Engineer: The target is the IIB subunit of a lactose/cellobiose-specific phosphotransferase system from Coriobacteriales: MAIRKIMCACGSGLGSSLIVHMNTEEVVKKLGHPEIEVDHTTISDVNPTAADLFVVGADLGDFISNIPDEQKVVLTNILDKNELERKIAAHLS

The starting antibody Fv, numbered sequentially along each chain, is: VH: QVQLKESGPGILQPSQTLSLTCSFSGFSLDDDDVLVSWIRQPSGKGLEWLAHIVEEIYKTYNPSLKSRLKISKDTSNNQVFLKITSVDTADTATYYCVQEDDGYWGQGTSVTVSS VL: DIVLTQSPGSLAVSLGQRATISCRASESSSSSSSGFFHWYQQKPGQPPKLLIYRASKLASGIPDRFSGSGSRTDFTLTINPVEADDVATYYCQQFLGTQITFGAGTKLEIK

The predicted pose of the binder on its target:
């Protein structure tokens, strides 16, 4: 499945969602995919058709249950760029 | 209760650097991933977003002004800063800092660039 | 860049009537989320005051005669009934990508 759009969300607020967004932009560029569109949203507006991949914080438990595992990256630490890179790379291969 | 207070030079001359400080009370910048913006408003005109910061490596600038803007944060003193280099009269405005998560605005600080 | 177009630019409404202000984003599928759209009220000499956040939720202390609706690229602020205290300029704000954009404002007057 070709990933053209990644949606980022974090339940702890706007600042946390922006951190995930900015780190995801950096990671996809590092992995050789600068063409991938990255955005962020609130979890209450997430639906499976809004993006090809969702990158979310683990604190969004109930809200991520409707997203298939193959469509999501769940971060245990939103500040950990190595975790993010590893998990995103797994979905890009 | 959260309060934001802007401070700046009031008046400065063209080509100088405008330095603005936003001081927070009732909340610690160290404790949360709080998004802080700087927004300006020329007298009788609309609102113009300048920059925002969550952390020192997580900042965004208005693309039309990016080359002149520097935003930074000092969590130990609970302050956020904005510098605008090479000012001219078009930079005359009221400058606001904003805690975006809850929509808290400071009272604004008036800046006039005059020759 | 996304442009937020507010209409009308100014509006005169009789006390007790309904005022409707619209805001339209020039594009974007990613900005269609209501979680990043807000309405502000600004009176002369004061900072803007948050009225509606996430398109439809009342901010703390705002009376329920203010309401917001819409999604994707089309959003509406409704004031019903209009009171004298509502004379102000109203701004929409939307978060697009990592940037923040404001509409040009709508000035509400009592006729």
């Amino acid at each position: 499945m070709a990933i053209r759009k990644i949606m980022c969300a974090c339940g702890s607020g706007l600042g946390s969602s922006l951190i995930v967004h900015m780190n995801t932009e950096e990671v996809v560029k590092k992995l050789g995919h600068p063409e991938i569109e990255v955005d962020h949203t609130t979890i209450s507006d997430v639906n499976p058709t809004a993006a090809d991949l969702f990158v979310v914080g683990a604190d969004l438990g109930d809200f991520i249950s409707n997203i298939p595992d193959e469509q999501k990256v769940v971060l245990t630490n939103i500040l950990d760029k190595n975790e993010l890179e590893r998990k995103i790379a797994a979905h890009l291969s | 209760q959260v309060q934001l207070k802007e401070s700046g030079p009031g008046i400065l001359q063209p080509s100088q650097t405008l330095s603005l400080t936003c001081s927070f009370s009732g909340f610690s910048l160290d404790d949360d991933d709080v998004l802080v913006s700087w927004i300006r408003q020329p007298s009788g005109k609309g609102l113009e977003w300048l920059a925002h910061i969550v952390e020192e490596i997580y900042k965004t600038y208005n693309p039309s002004l990016k080359s002149r803007l520097k935003i930074s944060k000092d969590t130990s003193n609970n302050q956020v800063f904005l510098k605008i280099t090479s000012v001219d009269t078009a930079d005359t405005a009221t400058y606001y800092c904003v805690q975006e998560d809850d929509g808290y605005w400071g009272q604004g600080t008036s800046v006039t660039v005059s020759s | 860049d996304i442009v937020l177009t507010q209409s009308p630019g100014s509006l005169a409404v009789s006390l007790g009537q309904r005022a409707t202000i619209s805001c339209r984003a020039s594009e974007s599928s990613s900005s269609s989320s209501s979680g990043f759209f807000h309405w502000y009220q600004q009176k002369p000499g004061q900072p803007p005051k948050l009225l509606i956040y996430r398109a439809s939720k009342l901010a703390s202390g705002i009376p329920d005669r203010f309401s917001g609706s819409g999604s994707r690229t089309d959003f509406t602020l409704t004031i019903n009934p209009v009171e004298a205290d509502d004379v102000a300029t109203y701004y929409c704000q939307q978060f697009l990508g990592t940037q923040i954009t404001f509409g040009a404002g709508t000035k509400l007057e009592i006729k």

How does it sit?

Analyst: These structures and binding outcomes are all computed, and none is measured. Heavy-chain Leu35, Val54 and Tyr58 and light-chain Phe95 and Thr98 cover a target helix running from Leu14 to Asn23. Heavy-chain Asp101 hydrogen-bonds to the backbone of target Leu14, while light-chain CDR1 reaches target His40, Thr41 and Asp45.

Engineer: What does heavy-chain leucine 35 to asparagine do?

Analyst: The modelled interface deteriorates sharply. This CDR1 leucine rests against target Leu14 and Leu18, and the variant cannot be placed reliably. A polar amide probably suits that greasy patch poorly.

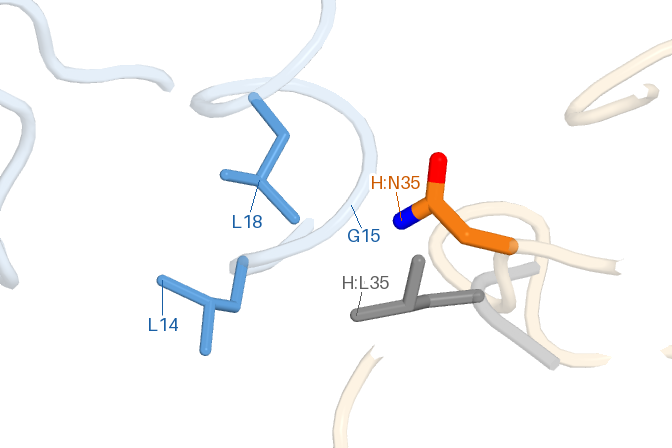
Heavy-chain leucine 35 to asparagine near target Leu14, Gly15 and Leu18, with the old side chain gray, the new orange and the target's residues blue. These views use one predicted model apiece and draw its polar contacts as dashes; the description keeps to bonds found in a majority of the models.

Engineer: And light-chain serine 29 to asparagine with phenylalanine 95 to tryptophan?

Analyst: Predicted binding is reduced, and the pose becomes uncertain. In the parent, Ser29 has no stable contact, while Phe95 in CDR3 lies against target Leu14, Leu18 and His40. Tryptophan may be too bulky, but the mutations cannot be separated.

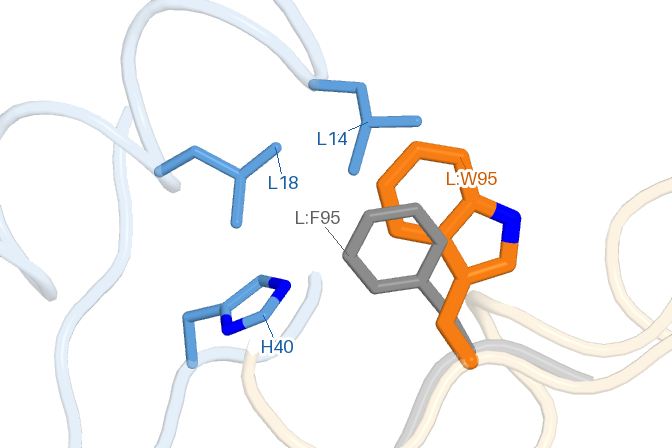
Light-chain phenylalanine 95 to tryptophan, overlaid on the parent's pose, near target Leu14, Leu18 and His40.

Engineer: Light-chain arginine 54 to asparagine?

Analyst: Predicted affinity increases, and this becomes the parent. Both side chains touch target Thr42 from CDR2, and light-chain Phe36 adds contact with target Ser17. A compact, neutral residue may sit more easily beside threonine, though the contacts barely explain the gain.

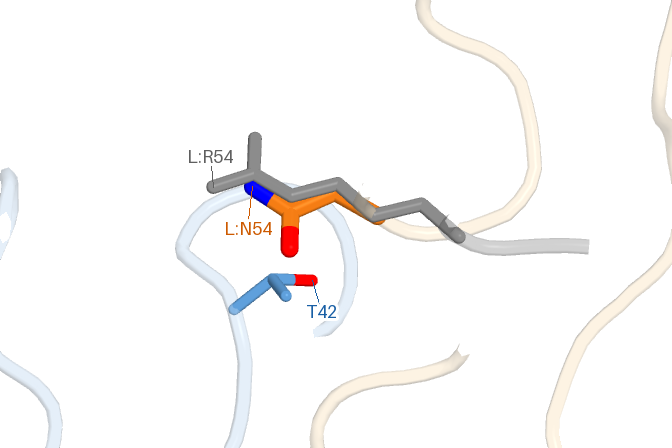
Light-chain arginine 54 to asparagine beside target Thr42.

Engineer: What about heavy-chain glutamate 100 to isoleucine?

Analyst: The modelled interaction gets weaker. Either residue only grazes target Leu14 from CDR3, and heavy-chain Asp101 even gains packing there, so the contacts leave this unexplained.

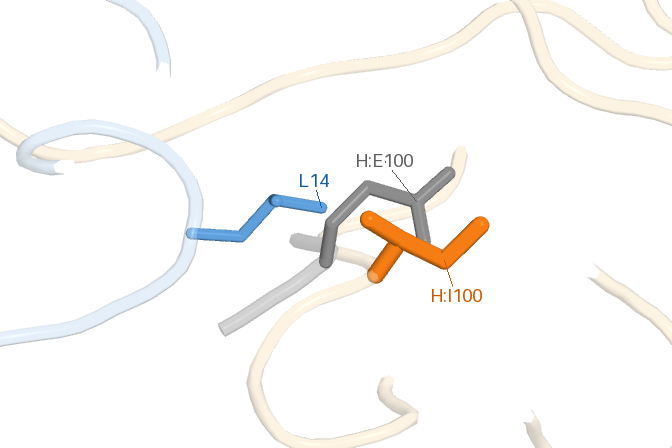
Heavy-chain glutamate 100 to isoleucine near target Leu14.

Engineer: Heavy-chain aspartate 32 to glutamate?

Analyst: Predicted binding is essentially unchanged, so the parent stays. Neither acid in CDR1 engages the target consistently. Light-chain Phe36 loses target Ser17, apparently at little cost.

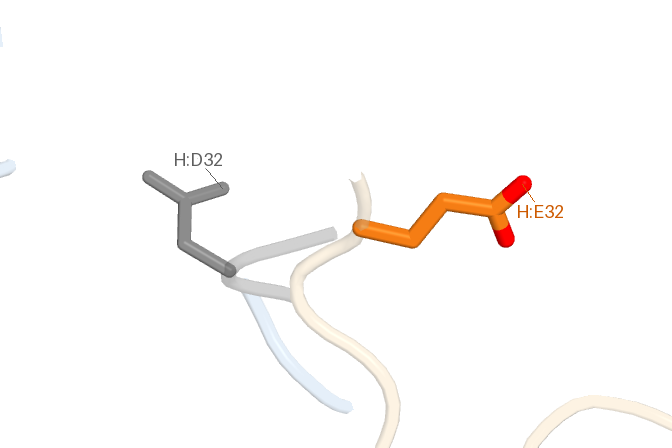
Heavy-chain aspartate 32 to glutamate, with the parent overlaid on the new pose and no target residue close enough to draw.

Engineer: How does heavy-chain leucine 35 to methionine fare?

Analyst: It is predicted to be damaging. Methionine keeps target Leu14 and Leu18 and adds Gly15, while light-chain Phe36 loses target Thr41. Taken with the asparagine variant, this suggests leucine's branched shape matters alongside its hydrophobicity.

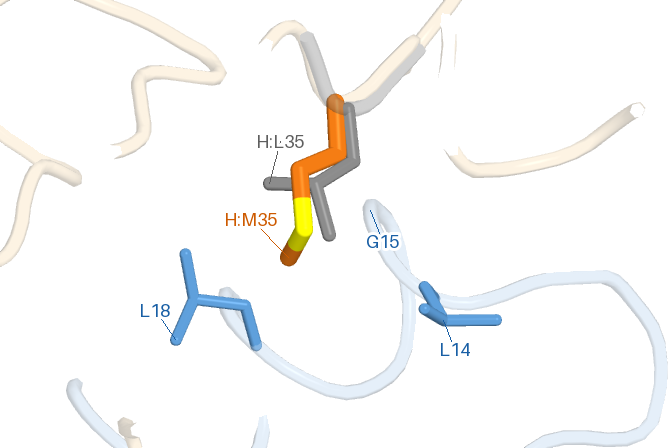
Heavy-chain leucine 35 to methionine near target Leu14, Gly15 and Leu18.

Engineer: Light-chain glycine 97 to asparagine?

Analyst: That is predicted to be tolerated, without displacing the parent. This CDR3 position trades a backbone hydrogen bond to target His40 for glancing contacts with His21, Val38, Asp39 and His40. Light-chain Ser33 gains a bond to the His40 backbone, perhaps compensating.

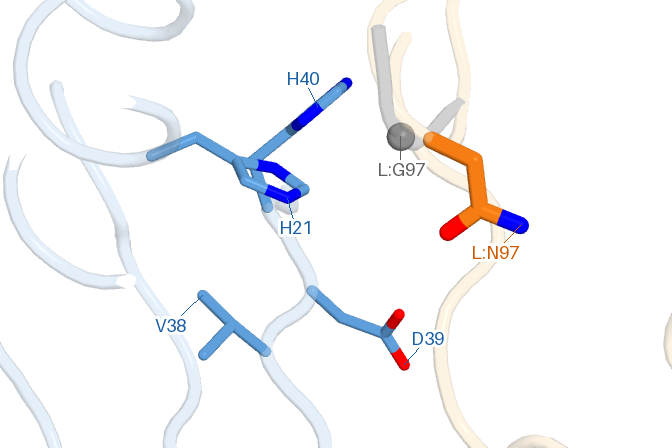
Light-chain glycine 97 to asparagine near target His21, Val38, Asp39 and His40.

Engineer: And light-chain phenylalanine 95 to isoleucine?

Analyst: Predicted affinity decreases. Isoleucine loses target Leu18 and only brushes Leu14 and His40, and light-chain Thr98 also loses Leu18. The flat ring seems to span a space that isoleucine cannot fill.

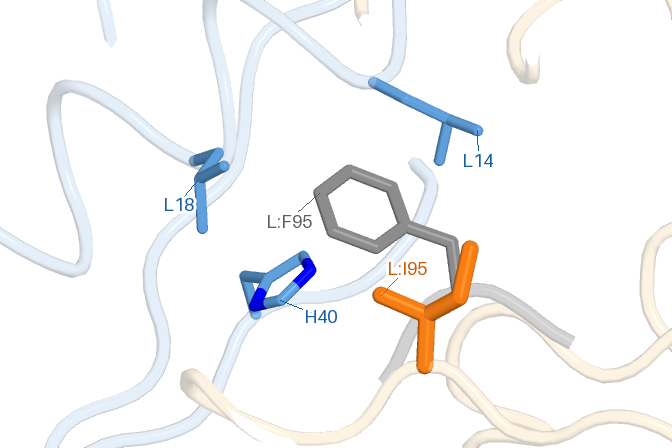
Light-chain phenylalanine 95 to isoleucine near target Leu14, Leu18 and His40.

Engineer: Heavy-chain isoleucine 57 to tryptophan with light-chain glycine 97 to serine?

Analyst: Predicted binding is greatly reduced, with no dependable pose. In the parent, Ile57 in CDR2 skims target Lys81, and Gly97 bonds to target His40. Tolerance of asparagine at 97 casts suspicion on the bulky tryptophan, but neither mutation is isolated.

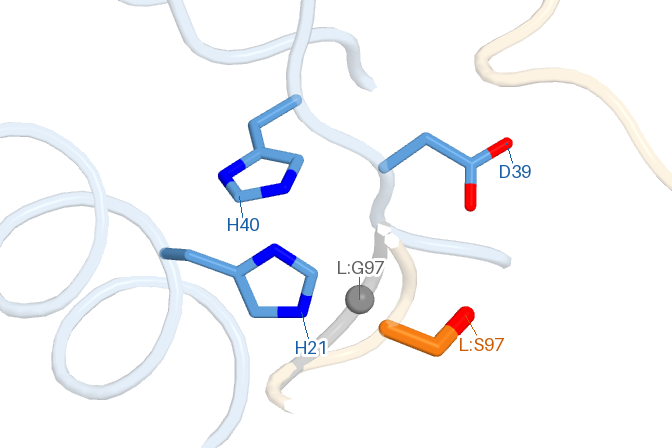
Light-chain glycine 97 to serine, overlaid on the parent's pose, near target His21, Asp39 and His40.

Engineer: What happens with heavy-chain histidine 52 to arginine?

Analyst: The modelled interaction gets much weaker. This CDR2 histidine only just reaches target Leu18, yet arginine leaves the pose unresolved. A long, charged side chain may crowd the hydrophobic patch.

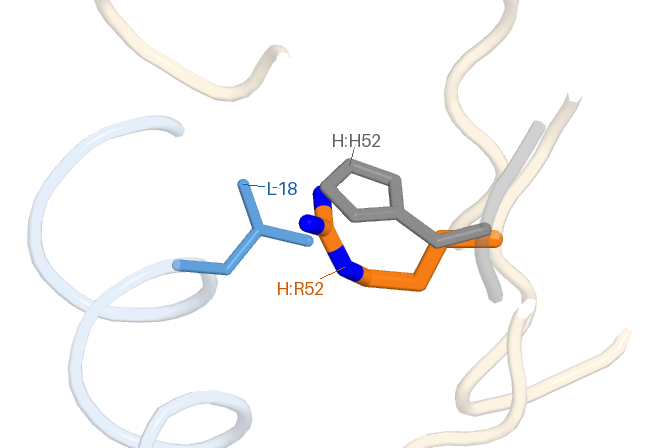
Heavy-chain histidine 52 to arginine, overlaid on the parent's pose, near target Leu18.

Engineer: Light-chain serine 30 to lysine?

Analyst: Predicted affinity holds about level, and the parent remains. Neither residue makes a lasting contact from CDR1, so the charge probably faces solvent. Light-chain Ser33 gains a backbone bond with target His40, to no evident benefit.

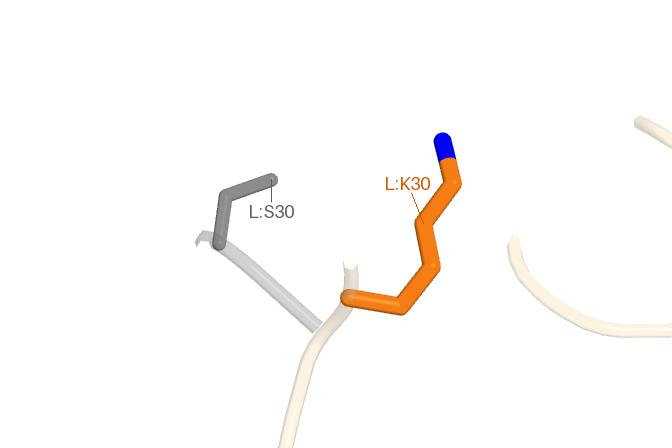
Light-chain serine 30 to lysine, with the parent overlaid on the new pose and no target residue close enough to draw.

Engineer: Light-chain threonine 98 to lysine?

Analyst: The modelled interface improves, making this the parent. From CDR3, lysine keeps target Leu18 and His21, gives up Met22 and forms a salt bridge with Glu25. Its hydrocarbon stem can lie along the helix while its charged tip meets the acid, which plausibly explains the gain. Heavy-chain Val54 also picks up target Leu18.

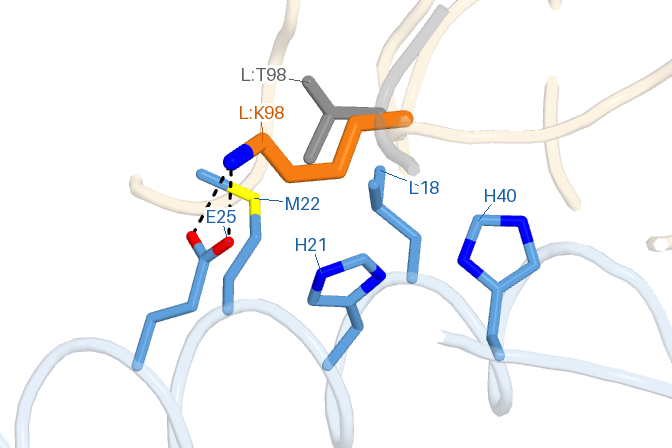
Light-chain threonine 98 to lysine near target Leu18, His21, Met22 and Glu25.

Engineer: Heavy-chain glutamate 100 to tyrosine with light-chain phenylalanine 36 to tyrosine?

Analyst: The pair is predicted to be severely damaging, and no trustworthy pose emerges. The parent's Phe36 nestles among target Leu14, Ser17, His40, Thr41 and Thr42, where a hydroxyl may not fit. But Glu100, at the edge of Leu14, is sensitive too, so either could be responsible.

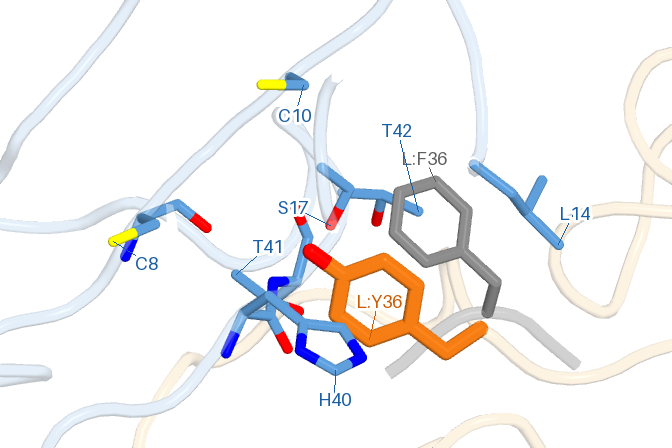
Light-chain phenylalanine 36 to tyrosine, overlaid on the parent's pose, near target Leu14, Ser17, His40, Thr41 and Thr42.

Engineer: And heavy-chain tyrosine 58 to arginine with light-chain serine 30 to threonine?

Analyst: Predicted affinity decreases steeply, leaving the placement uncertain. Tyr58 in CDR2 covers target Ile19, Met22 and Asn23 and hydrogen-bonds to Asn23, while Ser30 in this parent bonds to target Glu37. Losing the ring seems the likelier cause, though the pairing leaves that open.

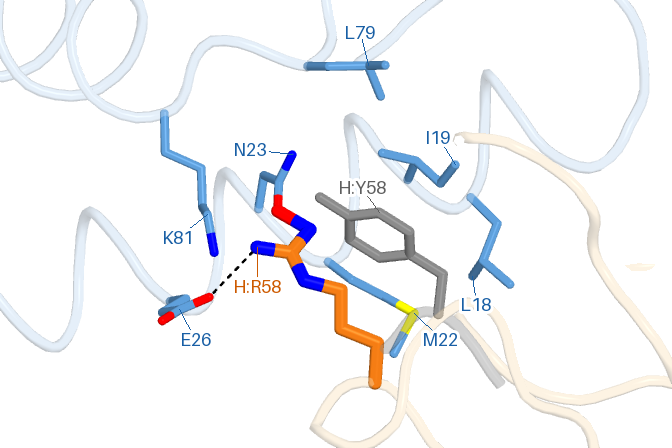
Heavy-chain tyrosine 58 to arginine near target Ile19, Met22, Asn23 and Glu26.

Engineer: Heavy-chain glutamate 100 to histidine?

Analyst: The modelled interface deteriorates markedly. Histidine, like glutamate, scarcely meets target Leu14, but heavy-chain Asp101 loses its bond to the target Gly15 backbone, heavy-chain Asp33 loses target Ile19, and light-chain Ser33 loses target His40. Since every replacement here fares worse, glutamate may support the surrounding loops.

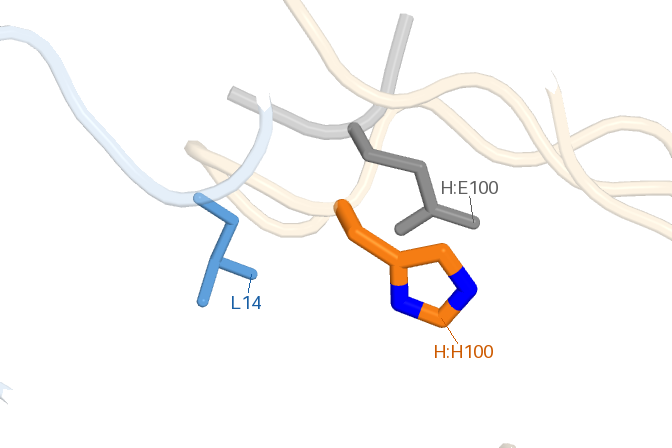
Heavy-chain glutamate 100 to histidine near target Leu14.

Engineer: Heavy-chain glutamate 55 to leucine with light-chain leucine 96 to lysine?

Analyst: Together they are predicted to be advantageous, and both carry forward. In CDR2, Leu55 settles against target Ile19, where glutamate had no consistent partner. Lys96 in CDR3 keeps leucine's slight contact with target His40 and brushes Asp39. Light-chain Gly97 gains a backbone bond to Asp39, while light-chain Ser33 loses its bond to target Thr41. Hydrophobic packing and charge complementarity could each contribute.

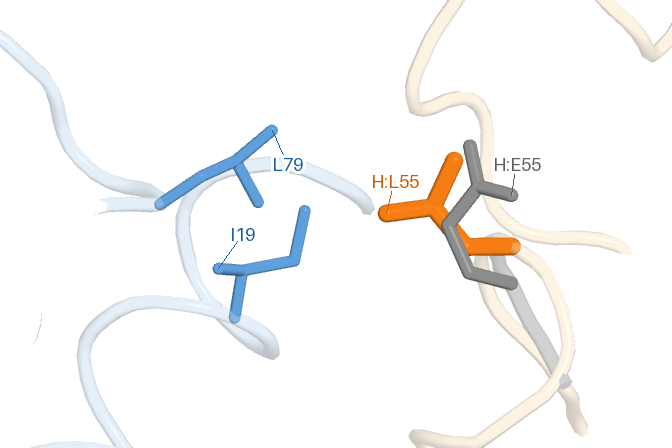
Heavy-chain glutamate 55 to leucine near target Ile19 and Leu79.

Engineer: Light-chain phenylalanine 95 to glutamine?

Analyst: Predicted binding is reduced. Glutamine keeps target Leu14 but loses Leu18 and His40. Heavy-chain Tyr58 trades target Ile19 for Glu26, and light-chain Gly97 loses its bond to target Asp39. As with isoleucine, removing the ring appears to loosen neighbouring contacts.

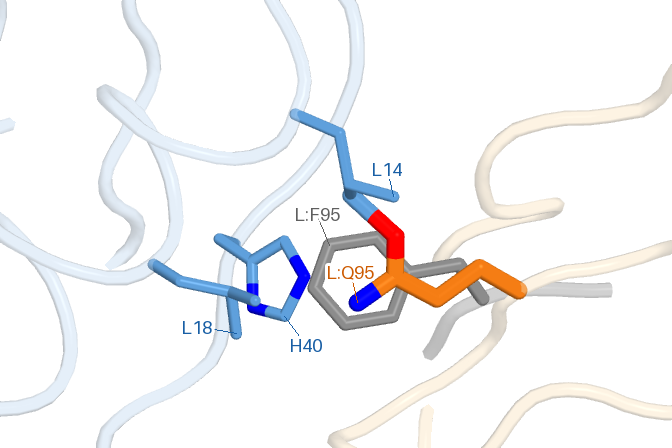
Light-chain phenylalanine 95 to glutamine near target Leu14, Leu18 and His40.

Engineer: Which design comes out best?

Analyst: The one combining light-chain Asn54, Lys96 and Lys98 with heavy-chain Leu55. Its predicted binding is greatly improved over the start, with moderate confidence in the interface: VH: QVQLKESGPGILQPSQTLSLTCSFSGFSLDDDDVLVSWIRQPSGKGLEWLAHIVLEIYKTYNPSLKSRLKISKDTSNNQVFLKITSVDTADTATYYCVQEDDGYWGQGTSVTVSS VL: DIVLTQSPGSLAVSLGQRATISCRASESSSSSSSGFFHWYQQKPGQPPKLLIYNASKLASGIPDRFSGSGSRTDFTLTINPVEADDVATYYCQQFKGKQITFGAGTKLEIK

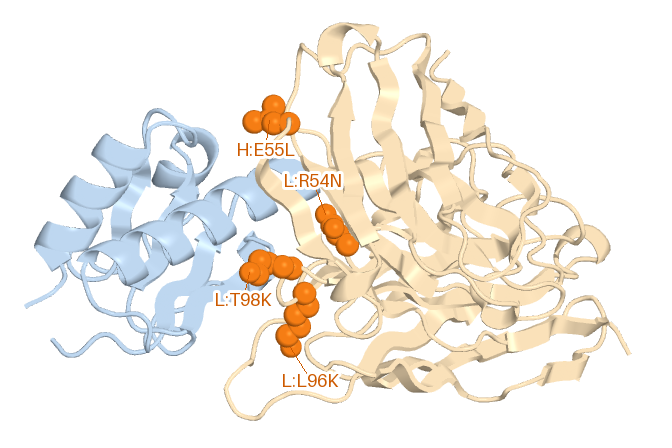
The final complex, with the target pale blue, the binder pale orange and side chains differing from the start as orange spheres.

Engineer: What does this target want from a binder?

Analyst: The predictions favor closely fitted hydrophobic cover for target Leu14, Leu18 and Ile19, with leucine at heavy-chain 35 and phenylalanine at light-chain 95. Light-chain Phe36 and heavy-chain Val54, Leu55 and Tyr58 extend that cover, though their individual contributions are not isolated.

Around it, they favor polar partners: light-chain Lys98 for target Glu25, heavy-chain Asp101 for the target Leu14 and Gly15 backbone, and light-chain CDR1 serines for target Lys5, Glu37, Asp39 and Asp45. Asparagine is preferred to arginine at light-chain 54.

They argue against replacing heavy-chain Leu35 or light-chain Phe95, even with other hydrophobic residues, against arginine at heavy-chain 52, and against changing heavy-chain Glu100, however little it touches the target.